# A minibinder against an iron-molybdenum cofactor biosynthesis domain

A phenylalanine stood on a strand at one side of the target site, its ring close to both an aspartate and an arginine. The target was a dinitrogenase iron-molybdenum cofactor biosynthesis domain-containing protein from Methanomicrobia, possibly a single domain of it, and the binder was a helical miniprotein of 75 residues. All structures and binding outcomes here were computed, and none was measured in an assay.

Target sequence: MKICVTAAAGDLDARVHWEFGRSKYFVIVDPDTMAFEAVPNKNIIDETGRAFCIGHPEMLLDKEVDLVISGNIGPNIFYMLHAAGVDIATVTTGTVKEAIELYKSGGLSIIGATMPRRVKEEILMLDTRAKSLRQELEQIEKRLGELRK

Starting binder: SDEPVKELFREMFKDPEGRKKLRELLEDLIKNAHENPLVIFRDINNVQDVFIEVKDNLSPEVQEEFIKIFKEFYQ

A model of the two together, with the target as the first chain:
Amino acid sequence: MKICVTAAAGDLDARVHWEFGRSKYFVIVDPDTMAFEAVPNKNIIDETGRAFCIGHPEMLLDKEVDLVISGNIGPNIFYMLHAAGVDIATVTTGTVKEAIELYKSGGLSIIGATMPRRVKEEILMLDTRAKSLRQELEQIEKRLGELRK
Amino acid sequence: SDEPVKELFREMFKDPEGRKKLRELLEDLIKNAHENPLVIFRDINNVQDVFIEVKDNLSPEVQEEFIKIFKEFYQ
Repeated sequence: MKICVTAAAGDLDARVHWEFGRSKYFVIVDPDTMAFEAVPNKNIIDETGRAFCIGHPEMLLDKEVDLVISGNIGPNIFYMLHAAGVDIATVTTGTVKEAIELYKSGGLSIIGATMPRRVKEEILMLDTRAKSLRQELEQIEKRLGELRK
Repeated sequence: SDEPVKELFREMFKDPEGRKKLRELLEDLIKNAHENPLVIFRDINNVQDVFIEVKDNLSPEVQEEFIKIFKEFYQ
């Protein structure tokens, strides 16, 4: 399992950042071992001369992230995370390590939830099968329509 | 590969009509983001990557227009 925490710096002692897209780092943690990788977020300089970070959430898919722990998440990033099958939990205070510990203790509410990766894989398998059955149904209906003319 | 699409965007950034079409493309992508989020994020990220590559060649006014769009999308 891999958990991404949005953070002000690239380590477990960093504070969780209150906005996903403006976080300076994505800290990706294995909650069983506490091994982690820090991925810098992309920056743009705005019209006031302040740097702001724009997340490339595709990186989360490449890293096979199962859960994002962050502060506020905008609707477009929410849509992307939901479509990718990534679960979402929010915290507004504390460090990366504290957020992981809160998750392990069952103290996090999952908001805008998707499913565990194994469930997501079963859904994809069932969706593929459903698409195949719909194609067969369409072929049967087409033949019936031809015969009834 | 995204490189053929990025090359198209590089060409579009070179003149005012191309930049106008890019802004219209971004607005359409954002409007439809809920329907196909993974594809639309990829396309918007590709425009943003090219923008960052070429932004020093753009007037400050043009830079601010695109930055505003990206800031709103990625909130």

At the start, binder H34, P37, L38 and F41 covered a helical patch around target Y79 and M80. Further along helix 3, binder D49 formed a salt bridge with target K42. Helix 4 lay against the target's strands, including that phenylalanine, F52. Each variant was built on the working design, the best one so far, and compared with it.

## The helical patch and the strands beside it

Changing A to I at position 33 was predicted to strengthen binding. This helix 2 residue had only grazed target N76, and isoleucine also reached lightly to target Y79. The larger hydrophobic side chain probably covered a little more of the patch's rim. I33 entered the working design.

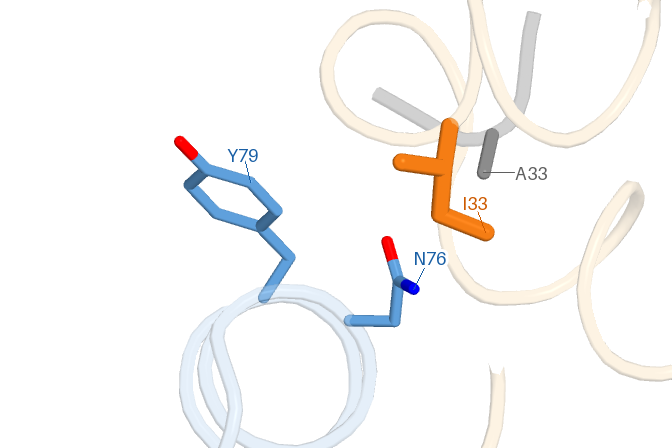
A to I at position 33 beside target N76 and Y79, with the old side chain gray, the new one orange and target residues blue. The close-ups each come from a single predicted structure, whose polar contacts are dashed; the text counts only contacts that most of the models share.

With P to L at position 37 and Q to S at position 48, both in helix 3, predicted binding was greatly reduced. Proline had rested on target Y79 and A83, and glutamine on target I54. The variant could not be placed reliably, so its contacts were unknown. Proline may have shaped the start of the helix, but the changes were not separated. Both were dropped.

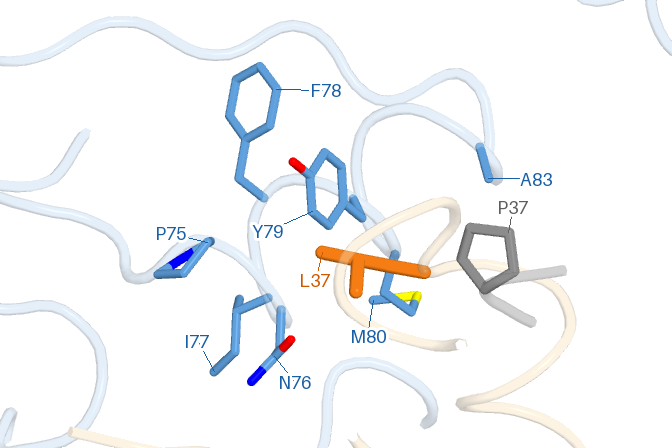
P to L at position 37, laid onto the earlier pose near target Y79, M80 and A83.

The next variant combined N to G at position 45, K to Q at position 55 and K to L at position 71, and predicted binding improved. In helix 3, glycine kept asparagine's light touch on target H56 but lost that on E58, while position 55 had no stable contact either way. In helix 4, leucine gave up a salt bridge to target D46 and brushed target R22 and F52.

The binder shifted, gaining hydrogen bonds from its D49 to target H56 and from its Y74 to the backbone of target G55. Glycine may have allowed a closer approach, and losing lysine may have eased repulsion from target R22. All three changes were kept, with no way to divide the credit.

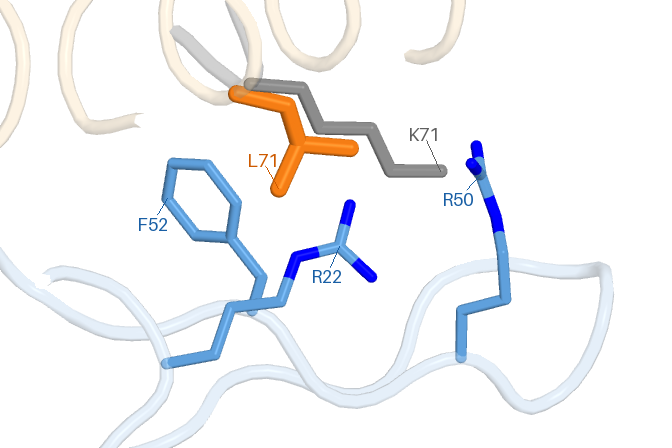
K to L at position 71 near target R22 and F52, with the old binder laid onto the new pose.

Pairing I to M at position 52 with F to L at position 70 was predicted to weaken binding. Neither original residue had a persistent target contact at this stage. In a shifted pose, methionine on helix 3 lay against target I44, and leucine on helix 4 grazed target I44 and I54. These added contacts did not explain the decline, and the pair was discarded.

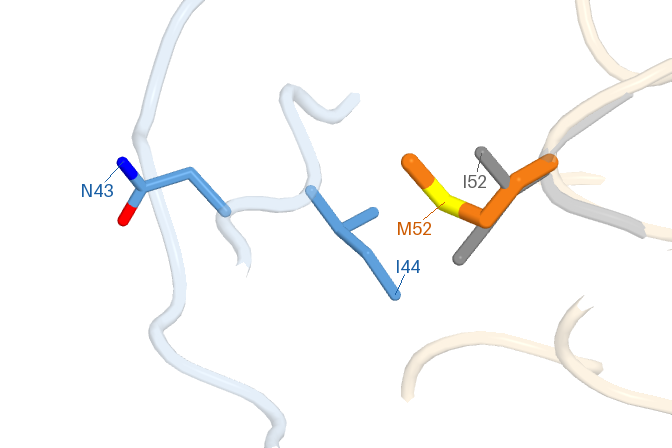
I to M at position 52 near target N43 and I44, with the old binder laid onto the new pose.

Predicted binding fell sharply with P to T at position 37 and F to Y at position 70. Threonine met the same target residues as proline, Y79, M80 and A83, and neither ring at position 70 held a steady contact. The pose moved, and binder Y74 lost its hydrogen bond to target G55. Altered helix geometry or the added hydroxyl groups could have been responsible. The working design stayed as it was.

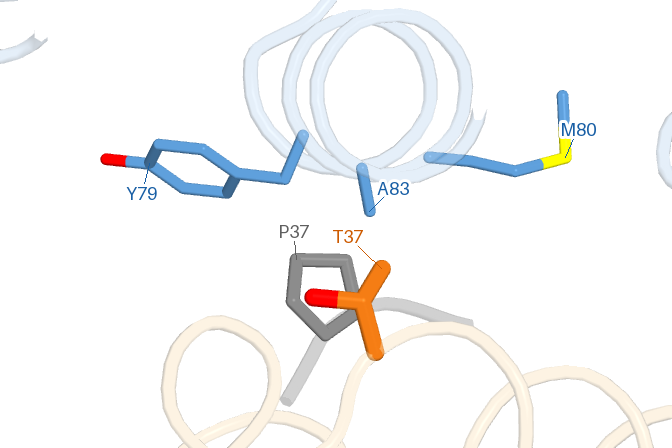
P to T at position 37 against target Y79, M80 and A83.

Q to S at position 48, this time with Q to N at position 55, left predicted binding essentially unchanged. Serine lost the packing that glutamine by then made on target F52, and position 55 remained out of contact. The variant was not adopted, but it suggested that glutamine at 48 was dispensable and that the proline change had done the harm when serine was first tried.

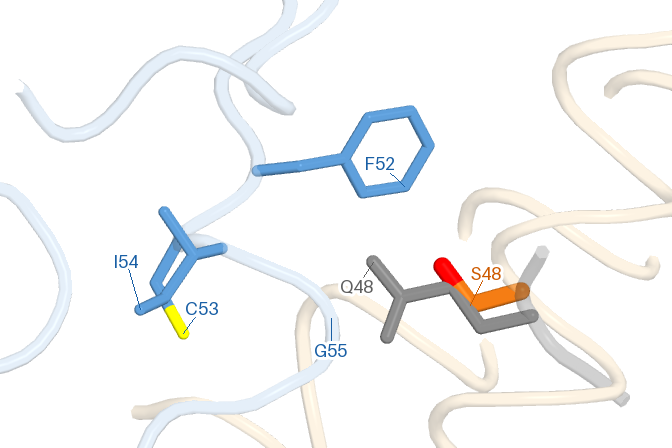
Q to S at position 48 near target F52, C53, I54 and G55.

## The binder's framework and tail

E to Q at position 11 and N to V at position 36 were together predicted to weaken binding severely. Neither original residue, in helix 1 and the loop before helix 3 respectively, had a lasting target contact, and the variant gave no trustworthy pose. Asparagine often caps the start of a helix, which valine cannot do, so the binder's own structure may have suffered. Neither change was retained.

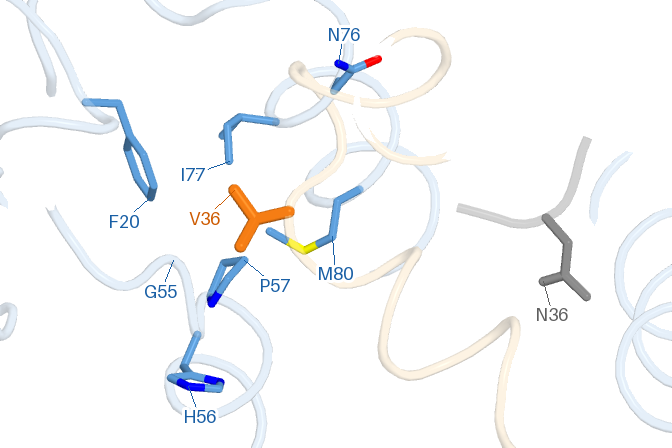
N to V at position 36, laid onto the earlier pose with target P57, N76, I77 and M80.

A variant with D to F at position 28 and Q to N at position 75 also showed greatly reduced predicted binding. Position 28, in helix 2, stayed clear of the target. At the binder's tail, a backbone hydrogen bond to target G74 gave way to glancing contacts with target E19, R22, G74 and P75. As the pose shifted, binder P37 left target Y79 and binder L38 left target M80. This disturbance of the helical patch may have caused the loss, and the variant was set aside.

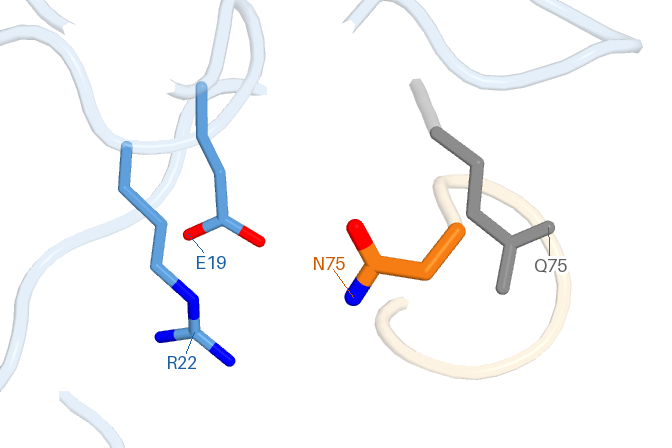
Q to N at position 75 near target E19 and R22.

## Helix 3 and the surface around target F52

Predicted binding was improved by L to V at position 38 with Q to A at position 48. Leucine had covered target M80, A83 and A84, whereas valine sat on target L61 and M80. Alanine left target F52 and just reached target I54. In the adjusted pose, binder F41 met target E58, and the backbones of binder H34 and G45 formed hydrogen bonds to target Y79 and H56, respectively. The smaller side chains may have let helix 3 settle closer. Both were carried forward.

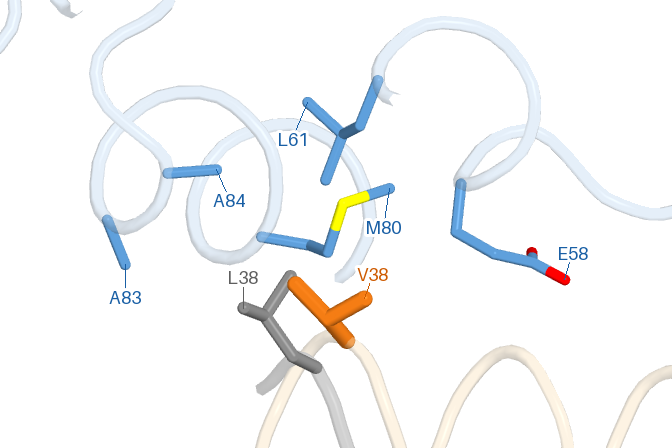
L to V at position 38 among target E58, L61, M80, A83 and A84.

Introducing S to D at position 59 and Q to L at position 75 was predicted to strengthen binding. Position 59, in a loop, made no stable target contact in either form. Glutamine at the tail had by then only skimmed target F52, G74 and P75, but leucine packed against target G21, R22 and F52. Binder F70 also settled onto target F52. Hydrophobic cover for that ring was a plausible explanation, although aspartate could have helped indirectly. Both changes joined the working design.

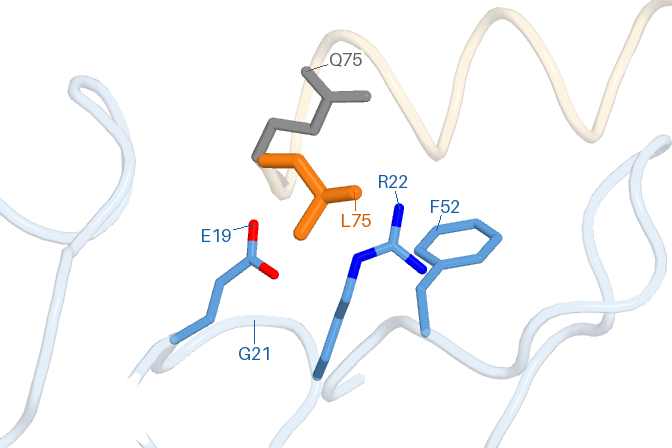
Q to L at position 75 beside target G21, R22 and F52.

V to K at position 38 with F to L at position 41 brought a large reduction in predicted binding. Lysine gained a salt bridge to target D62 but lost valine's contact with target M80. Leucine held target P57, E58 and M80 and added L61, but no longer reached N76 or I77. Binder H34 and P37 also came away from target Y79. The new charge pair apparently could not make up for the disrupted packing, and V38 and F41 were kept.

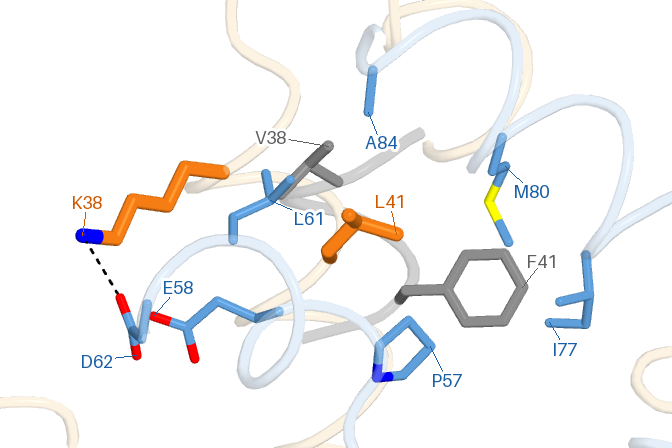
V to K at position 38 and F to L at position 41 near target P57, E58, L61, D62, I77 and M80.

Changing A to G at position 48 and F to S at position 70 was predicted to weaken binding greatly. The binder adopted a different pose, and glycine lost alanine's faint contact with target I44. Serine still met target F52 and bonded to the backbone of target C53, but lacked phenylalanine's packing on I44. Loss of the ring, or a more flexible helix 3, may have unseated the binder. The pair was dropped.

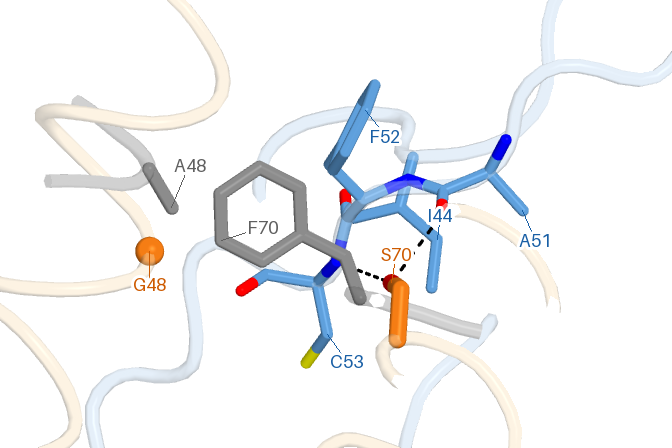
A to G at position 48 and F to S at position 70 near target I44, F52 and C53.

## Helix 4 and the edges of the site

Predicted binding was reduced when helix 4 took I to W at position 67, L to V at position 71 and F to T at position 73. Tryptophan extended isoleucine's contact with target D46 to E47 and F52, while valine kept F52 but lost D46. Threonine preserved the backbone hydrogen bond to target N76 without phenylalanine's packing there. The extra bulk at 67 may not have offset the two shortened side chains. None was kept.

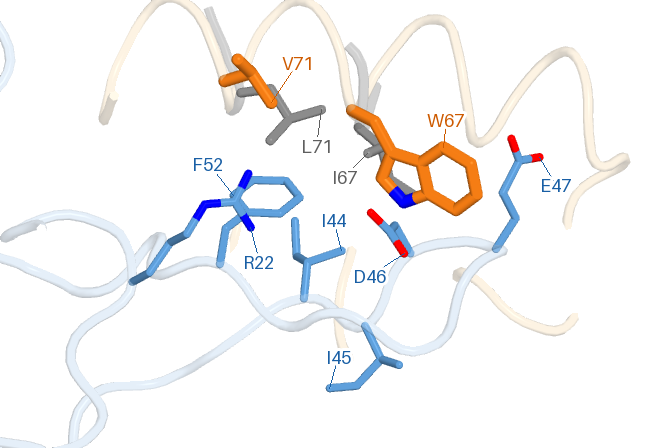
I to W at position 67 and L to V at position 71 near target D46, E47 and F52.

D to Y at position 49 with I to Q at position 67 was predicted to weaken binding substantially. Tyrosine lost aspartate's salt bridge to target K42 and its hydrogen bond to target H56, and found no steady partner. Glutamine left target D46 and only brushed F52. The binder shifted and released target Y79 from H34 and P37. Losing the polar anchor was a likely contributor, though it was not tested alone. The variant was discarded.

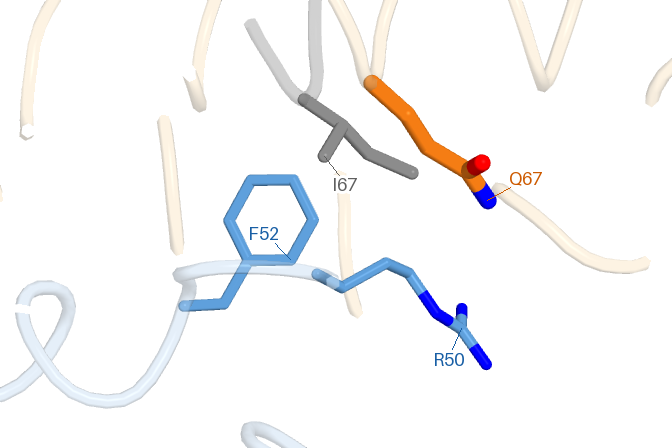
I to Q at position 67 near target R50 and F52, with the old binder laid onto the new pose.

With V to S at position 38 and F to Y at position 73, predicted binding dropped steeply. Serine kept none of valine's packing on target E58, L61 and M80. Tyrosine retained the contacts with target N76 and added I77. Like lysine before it, serine seemed a poor match for this largely nonpolar spot, although both came with a second change. The working design stood.

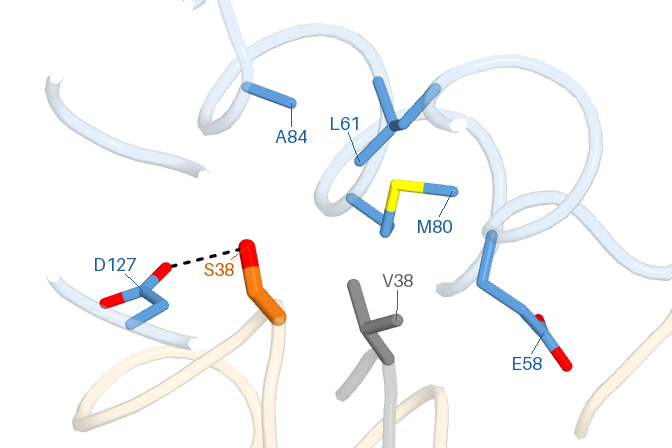
V to S at position 38 near target E58, L61 and M80.

On its own, F to H at position 51 greatly reduced predicted binding. Phenylalanine on helix 3 had packed against target I44, which histidine hardly reached. The pose shifted, and binder V38, F41 and R42 all lost contact with target E58. The larger, less polar ring probably helped seat the whole helix, and F51 was retained.

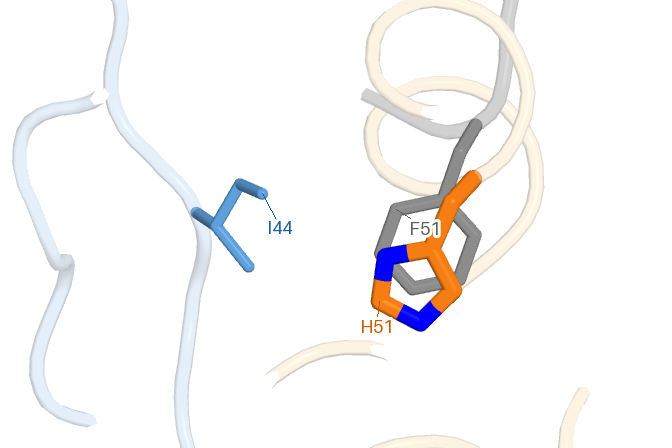
F to H at position 51 beside target I44.

## The whole interface

The best design overall was the variant that introduced D59 and L75, which also carried I33, V38, G45, A48, Q55 and L71. Its predicted binding was far better than that of the start, and its interface was modelled with confidence.

Final binder: SDEPVKELFREMFKDPEGRKKLRELLEDLIKNIHENPVVIFRDIGNVADVFIEVQDNLDPEVQEEFIKIFLEFYL

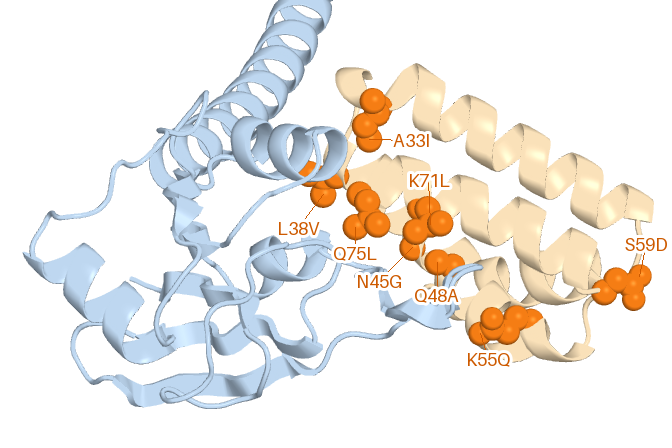
The final complex, with the target pale blue, the binder pale orange and side chains that differ from the start as orange spheres.

The predictions favored hydrophobic packing at both ends of the site. On the helical patch, that meant binder P37 against target Y79 and M80, a compact nonpolar V38 against target L61 and M80, and an aromatic F41 spanning target P57, I77 and M80, with isoleucine at 33. On the strands, it meant binder F51, I52 and F70 over target I44, and binder F70, L71 and L75 around target F52.

Between these ends, the favored design had small residues at 45 and 48 and well-placed polar partners. Binder D49 engaged target K42 and H56, binder Y74 bonded to the backbone of target G55, and binder F73 held target N76 through both backbone and side chain.

The predictions argued most directly against histidine in place of F51. Less certainly, because the changes came in groups, they disfavored polar residues at 38, glycine at 48, and replacing N36, P37, F41, D49, I67, F70 or F73. Variants that gained a salt bridge or hydrogen bond while giving up hydrophobic packing generally had weaker predicted binding.